Student: The target is a type II toxin-antitoxin system RelE/ParE family toxin from Thermomonosporaceae.

Target sequence: MPDHLVVARSLRLQIASMAPHYRTAIQLVIMSLLSDPIPPDAKPLGIEDLEHAHYTVTRDDVTVYYLVMGETVVINNAHPDS

Starting minibinder: MRFLSKEIIEKLRENPDNLKEAFEEEASELLELFKKHPKTEENVDNALDELNEIIVIAFKSTDSPEIKEALAYAYWDIWDKIYEIAKQ

The predicted pose of the binder on its target:
Amino acid sequence: MPDHLVVARSLRLQIASMAPHYRTAIQLVIMSLLSDPIPPDAKPLGIEDLEHAHYTVTRDDVTVYYLVMGETVVINNAHPDS
Amino acid sequence: MRFLSKEIIEKLRENPDNLKEAFEEEASELLELFKKHPKTEENVDNALDELNEIIVIAFKSTDSPEIKEALAYAYWDIWDKIYEIAKQ
Repeated sequence: MPDHLVVARSLRLQIASMAPHYRTAIQLVIMSLLSDPIPPDAKPLGIEDLEHAHYTVTRDDVTVYYLVMGETVVINNAHPDS
Repeated sequence: MRFLSKEIIEKLRENPDNLKEAFEEEASELLELFKKHPKTEENVDNALDELNEIIVIAFKSTDSPEIKEALAYAYWDIWDKIYEIAKQ
């Protein structure tokens, strides 16, 4: 199971500025990836980047984009669905 | 500067029966220590990073969706306080 989470400062600020229900939903998705980095609803991004697997998860009207690097989950983007 | 030792943060694992309250206690201690030091970019970053360390351990210490949601709200409450102080 992953034991490290990387979220860039600019993305943390973007998430924090969202409406409370969106930022809470995003946090819940992000933290759930530390328990299961590839849940059944994860959609792999079929891009030509073969070094690290990239995924999206959509839940509760938010989408989170991430990659898995061994024991680390790196959050690349997150936003409300609109 | 580091505000809470990793040993102190790891003690959260010892309080599974009152996890939300234990998280809030550790996060409040972090906030109080942060308040006592200069609000440099480094100190703000370290406070936020340590808050992330605390919630990672808290999240891994429960399987309850209700407790996880409560932890997420508590996390953002402390995050907001750190950020508001940093803007002053």

Tutor: All structures and outcomes here come from computation, not from experiment.

Student: The first mutant changes binder valine 56 to threonine and phenylalanine 59 to isoleucine, in helix 3. Both original residues touch target Met31, and the valine also meets Leu34. Should this pair be avoided?

Tutor: Yes, predicted binding drops, so the start remains the working design. No reliable pose emerges. Adding a hydroxyl and removing a ring probably suits this greasy patch poorly.

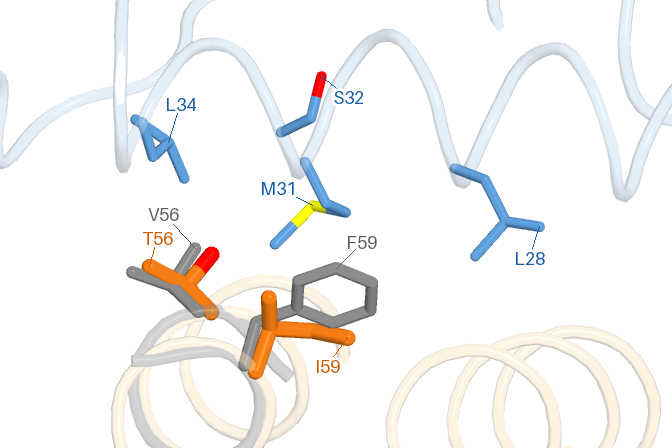
Valine 56 to threonine and phenylalanine 59 to isoleucine are overlaid on the earlier pose, with old side chains gray, new ones orange and target residues, including Met31 and Leu34, blue. Here and below, any dashes link polar atoms that lie close in one sampled model; the text follows the consensus of the predictions, so the two can differ.

Student: Binder Asn52, in helix 3, only grazes target Arg12. What is the net effect of changing asparagine 52 to aspartate?

Tutor: A large predicted gain, and this becomes the working design. Asp52 forms a salt bridge with target Arg12 and touches Leu5. It likely helps by adding negative charge beside the arginine with almost no change in shape.

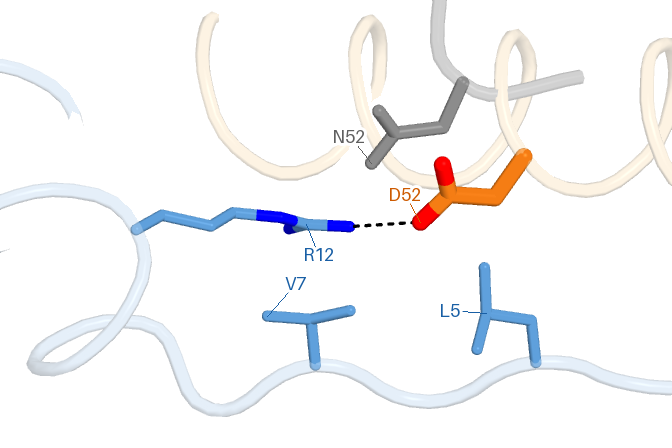
Asparagine 52 to aspartate is shown with target Leu5, Val7 and Arg12.

Student: Binder Asp45 in helix 3 pairs with target Arg9, and Tyr75 in helix 4 rests on target Met31. How would you sort aspartate 45 to asparagine plus tyrosine 75 to glutamate: stronger, weaker or unchanged?

Tutor: Much weaker in the prediction, with no dependable placement. Losing a charge pair could be responsible, as could putting a charge against methionine.

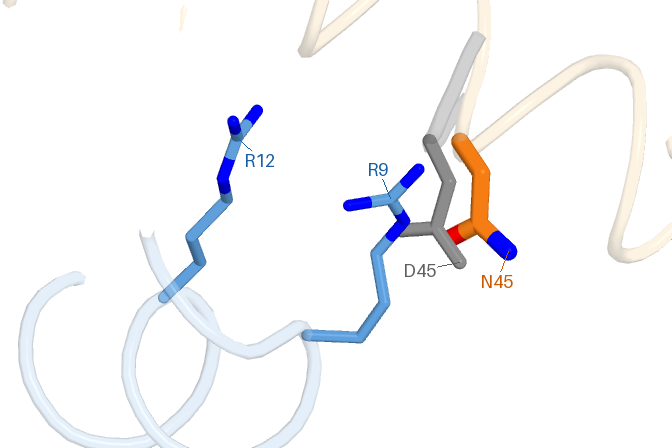
Aspartate 45 to asparagine appears beside target Arg9 and Arg12.

Student: Binder Val56 now touches target Asp3, His4 and Leu34, while Ala72 in helix 4 touches target Met31. Suppose we change valine 56 to isoleucine and alanine 72 to valine. Is the binder poorer?

Tutor: No, it is predicted to be better, and both edits carry forward. The pose shifts, with Ile56 on target Met31 and Leu34, and Val72 on target Thr24, Gln27 and Leu28. Slightly larger hydrophobic groups may fill the interface better, though this mutant cannot divide the credit.

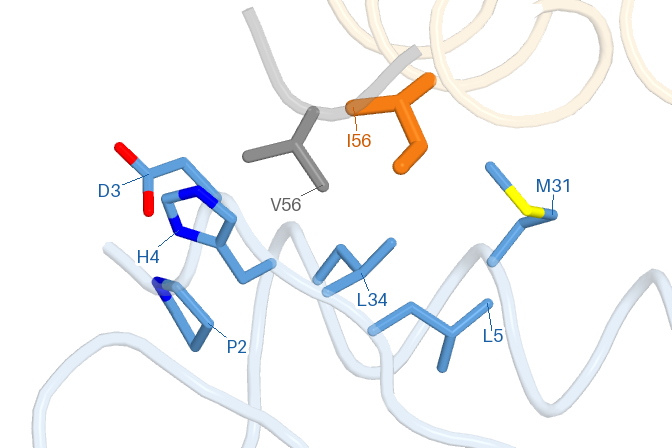
Valine 56 to isoleucine is shown among target Asp3, His4, Met31 and Leu34.

Student: Binder Met1, in a loop, has no lasting target contact. Trp76, in helix 4, lies against target Ile15, Ala16, Arg23 and Gln27 and hydrogen bonds to the Arg23 backbone. Does methionine 1 to proline with tryptophan 76 to aspartate enhance binding?

Tutor: Yes, predicted binding improves greatly, and the working design takes both edits. The pose moves again. Asp76 makes a salt bridge with target Arg23 and a hydrogen bond to Thr24, while Pro1 makes no steady contact. A short acid plausibly suits those polar partners better than a bulky ring.

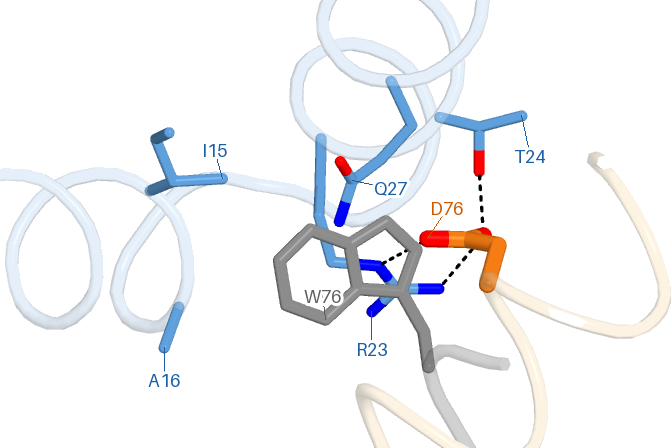
Tryptophan 76 to aspartate appears with target Ile15, Ala16, Arg23, Thr24 and Gln27.

Student: Binder Asp76 holds target Arg23 and Thr24, while Glu84, further along helix 4, has no regular target partner. Should aspartate 76 to tryptophan with glutamate 84 to alanine be avoided?

Tutor: Yes, modelled binding falls. The tryptophan recovers its former contacts, but the salt bridge and the bond to target Thr24 disappear. Since binder Pro1 is still present, this points toward Asp76 as the source of the previous gain.

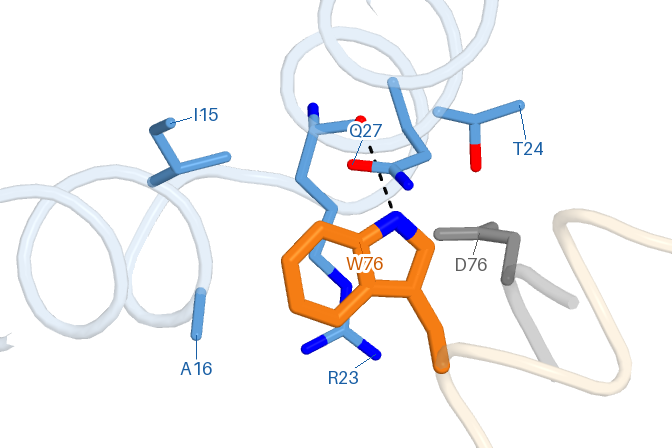
Aspartate 76 to tryptophan is shown near target Ile15, Arg23 and Thr24.

Student: In helix 4, binder Tyr75 touches target Gln27 and Met31, and Trp79 spans target Arg12, Ile15, Ala16 and Arg23. What is the net effect of tyrosine 75 to methionine with tryptophan 79 to valine?

Tutor: A large loss in computed binding, and the pose becomes uncertain. The rings probably cover surface that smaller side chains cannot, although either edit could dominate.

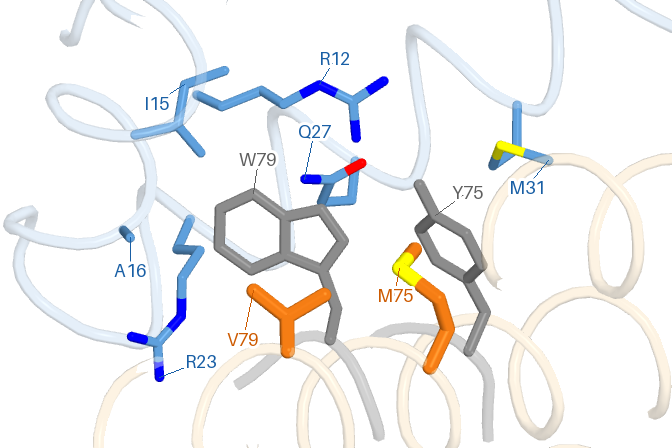
Tryptophan 79 to valine and tyrosine 75 to methionine appear with target Arg12, Ile15, Gln27 and Met31.

Student: Binder Ile56 now contacts target Asp3, His4 and Leu34, and Asp76 engages target Arg23 and Thr24. Is isoleucine 56 to valine with aspartate 76 to tryptophan stronger, weaker or unchanged?

Tutor: Far weaker, by prediction. In a shifted pose, Val56 meets target Met31 and Leu34, and Trp76 returns to its old partners. The loss exceeds that of the other mutant restoring tryptophan, suggesting that isoleucine's extra carbon matters too.

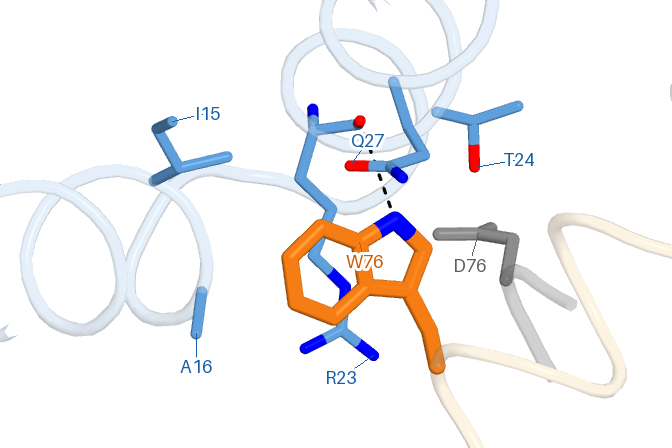
Aspartate 76 to tryptophan is drawn with target Ala16, Arg23, Thr24 and Gln27.

Student: Binder Asp45 pairs with target Arg9, and Trp79 covers target Arg12, Ile15, Ala16 and Arg23. Suppose aspartate 45 to lysine and tryptophan 79 to methionine are present. Is the binder poorer?

Tutor: Yes, it is expected to be much poorer, and its position is unresolved. Lysine may repel target Arg9, while methionine lacks tryptophan's broad, rigid face.

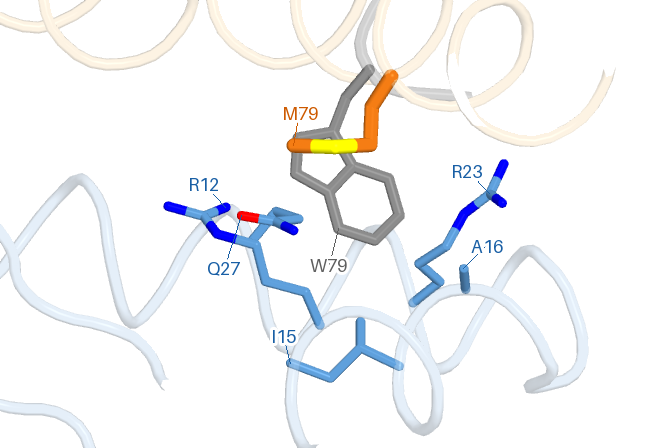
Tryptophan 79 to methionine appears among target Arg12, Ile15, Ala16 and Arg23.

Student: Binder Tyr73, in helix 4, leans on target Thr24. Does tyrosine 73 to phenylalanine enhance binding?

Tutor: No, predicted binding is about the same, so tyrosine stays. Phe73 still touches target Thr24 and also reaches Leu28. The hydroxyl seems to contribute little.

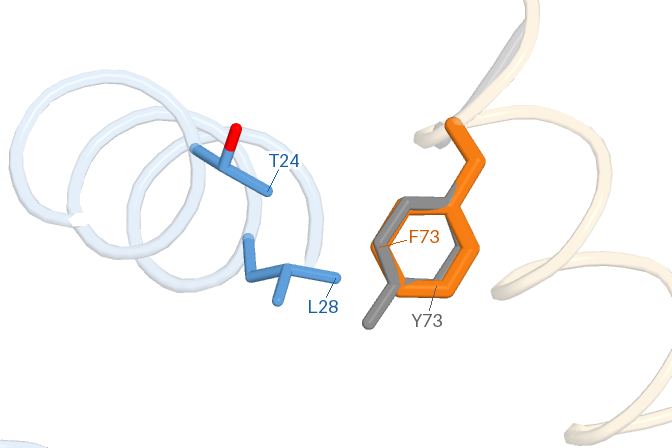
Tyrosine 73 to phenylalanine is shown beside target Thr24 and Leu28.

Student: Binder Phe59 sits on target Met31 and Leu34, and Asp80 in helix 4 forms a salt bridge with target Arg23. Should phenylalanine 59 to tryptophan with aspartate 80 to phenylalanine be avoided?

Tutor: Yes, computed binding declines. Trp59 keeps those contacts, adds target Ser32 and hydrogen bonds to Ser35. Phe80 touches target Arg23 without pairing its charge. Meanwhile binder Lys68 and Asp76 lose their hydrogen bonds to target Ser35 and Thr24, respectively. The polar losses may outweigh the added packing.

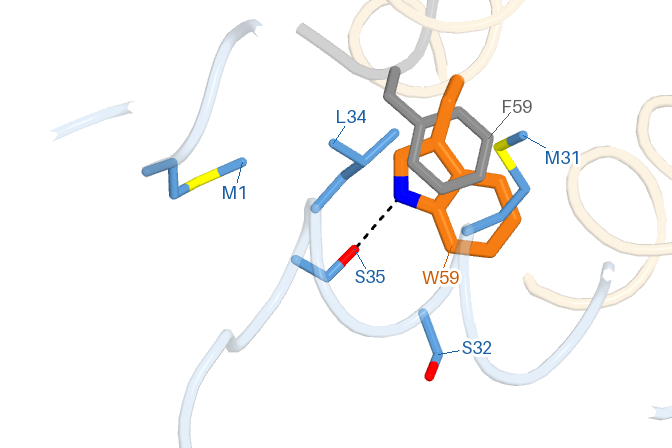
Phenylalanine 59 to tryptophan appears with target Met31, Ser32, Leu34 and Ser35.

Student: Binder Glu41, in helix 3, pairs with target Arg9, as Asp76 does with target Arg23 while bonding to Thr24. What is the net effect of glutamate 41 to tyrosine with aspartate 76 to glutamate?

Tutor: A large predicted loss. Tyr41 hardly reaches target Arg9, and Glu76 lies against target Gln27 instead, so both salt bridges vanish. Length apparently matters as well as charge at position 76, though the edits may share the blame.

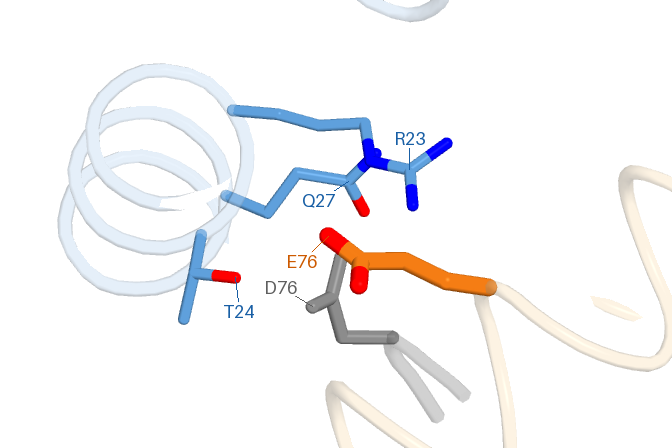
Aspartate 76 to glutamate is shown with target Arg23, Thr24 and Gln27.

Student: Binder Leu48, in helix 3, rests against target Arg12, and Val72 against target Gln27, Leu28 and Met31. Where does leucine 48 to glutamine with valine 72 to glutamine belong: stronger, weaker or unchanged?

Tutor: Much weaker as modelled, with no trustworthy pose. Polar amides may be costly to bury where hydrocarbon previously fitted.

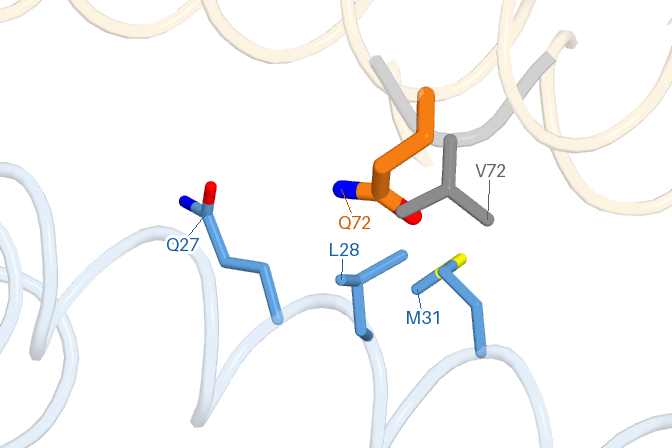
Valine 72 to glutamine appears beside target Gln27, Leu28 and Met31.

Student: Binder Asp52 pairs with target Arg12, and Val72 faces that same patch around target Leu28. Suppose we change aspartate 52 to tyrosine and valine 72 to histidine. Is the binder poorer?

Tutor: Yes, far poorer in the prediction, and it finds no convincing placement. Tyrosine cannot supply the salt bridge, and histidine may be too bulky or polar for its site.

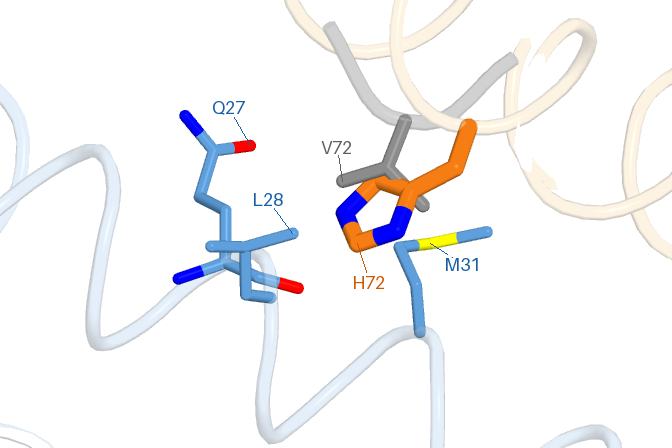
Valine 72 to histidine is drawn with target Gln27, Leu28 and Met31.

Student: Given binder Val72's contacts with target Gln27, Leu28 and Met31, does valine 72 to alanine alone enhance binding?

Tutor: No, expected binding is essentially unaltered, and the working design keeps valine. Ala72 touches only target Met31, while binder Asp76 and Trp79 pick up target Gln27. Valine looks dispensable here, which suggests that Ile56 drives their earlier joint gain, although the surroundings have since changed.

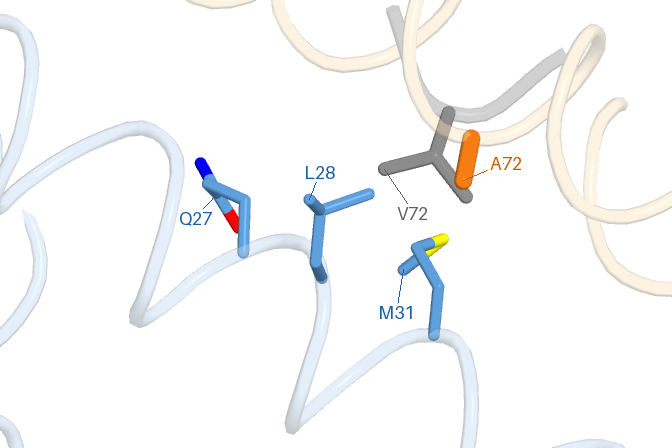
Valine 72 to alanine is shown facing target Gln27, Leu28 and Met31.

Student: In helix 3, binder Glu42 just brushes target Arg9, and Leu48 lies on target Arg12. Should glutamate 42 to arginine with leucine 48 to tyrosine be avoided?

Tutor: Yes, predicted binding drops sharply. Arg42 has no stable contact, and Tyr48 still touches target Arg12. The contacts do not explain so large a loss, though added positive charge near the target's arginines might contribute.

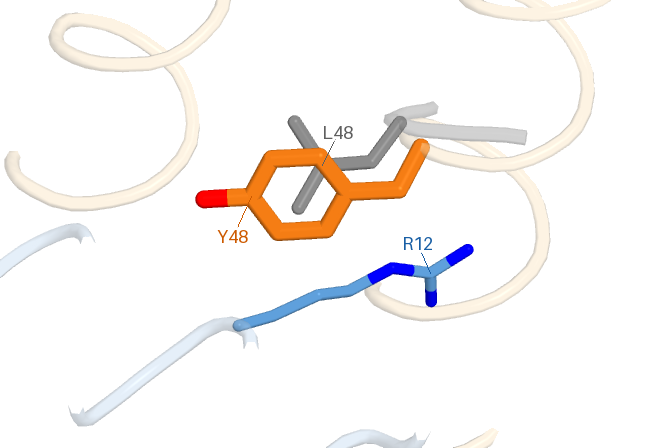
Leucine 48 to tyrosine appears next to target Arg12.

Student: Binder Ile56 meets target Asp3, His4 and Leu34, and Lys60, also in helix 3, touches target Met1 and Asp3. What is the net effect of isoleucine 56 to histidine with lysine 60 to tyrosine?

Tutor: A large computed loss, without a clear pose. The rings may crowd the target's N-terminus, and a positive charge near its Asp3 is also removed.

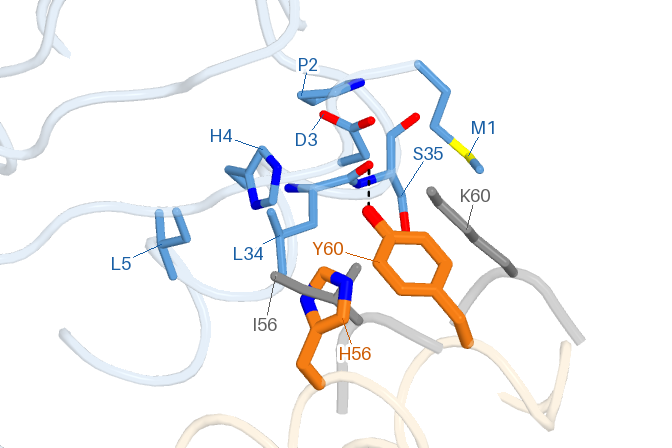
Lysine 60 to tyrosine and isoleucine 56 to histidine are shown with target Met1, Asp3, His4 and Leu34.

Student: Binder Asp80 lies against target Arg23 and pairs with its charge. Is aspartate 80 to tyrosine stronger, weaker or unchanged?

Tutor: About unchanged in predicted binding, so aspartate stays. Tyr80 keeps the contact but loses the salt bridge, perhaps tolerably because binder Asp76 already pairs with that arginine. This casts some suspicion on Trp59 in the earlier mutant containing Phe80, without settling the matter.

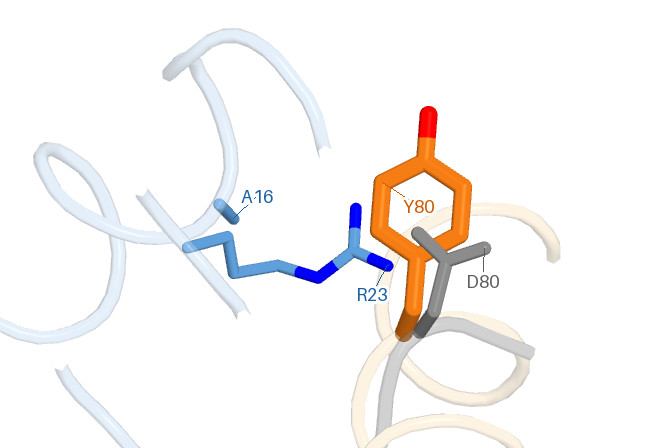
Aspartate 80 to tyrosine appears with target Ala16 and Arg23.

Student: Which design is best overall?

Tutor: The working design carrying methionine 1 to proline, asparagine 52 to aspartate, valine 56 to isoleucine, alanine 72 to valine and tryptophan 76 to aspartate. It is predicted to bind far better than the start, with a confidently modelled interface.

Its sequence: PRFLSKEIIEKLRENPDNLKEAFEEEASELLELFKKHPKTEENVDNALDELDEIIIIAFKSTDSPEIKEALVYAYDDIWDKIYEIAKQ

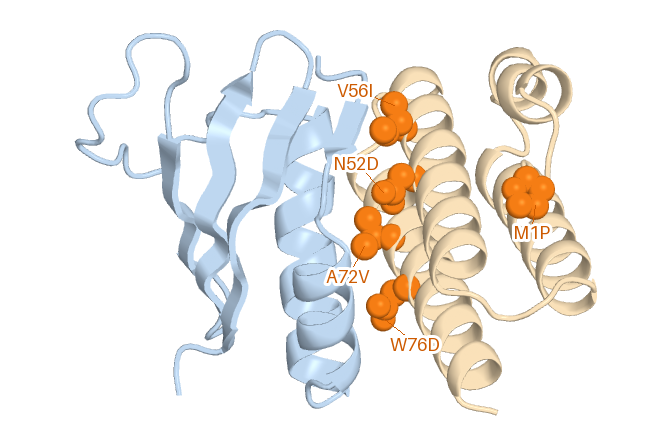
The whole final complex shows the target in pale blue, the binder in pale orange and side chains that differ from the start as orange spheres.

Student: What does this target want from a binder?

Tutor: The predictions favor acids facing its arginines: binder Glu41 and Asp45 at target Arg9, binder Asp49 and Asp52 at target Arg12, and binder Asp76 at target Arg23 and Thr24. Asp52 has the cleanest evidence, because its gain comes from a single edit. At position 76, designs with the short aspartate fare better than those with tryptophan or glutamate.

They also favor well-fitted hydrophobic side chains. Binder Ile56 and Phe59 cover the area around target Leu34 and Met31, binder Leu48 lies along target Arg12, and the binder's Tyr75 and Trp79 rings spread across the target's helices. There is some freedom elsewhere in the binder: alanine or valine at 72, tyrosine or phenylalanine at 73, and aspartate or tyrosine at 80.

The predictions discourage removing or reversing the binder's negative charges near target Arg9, shrinking its rings at 75 and 79, replacing Phe59 with isoleucine or tryptophan, and putting polar or bulky groups at 48, 56 or 72. Those warnings come from paired edits, so each is less certain for any one position.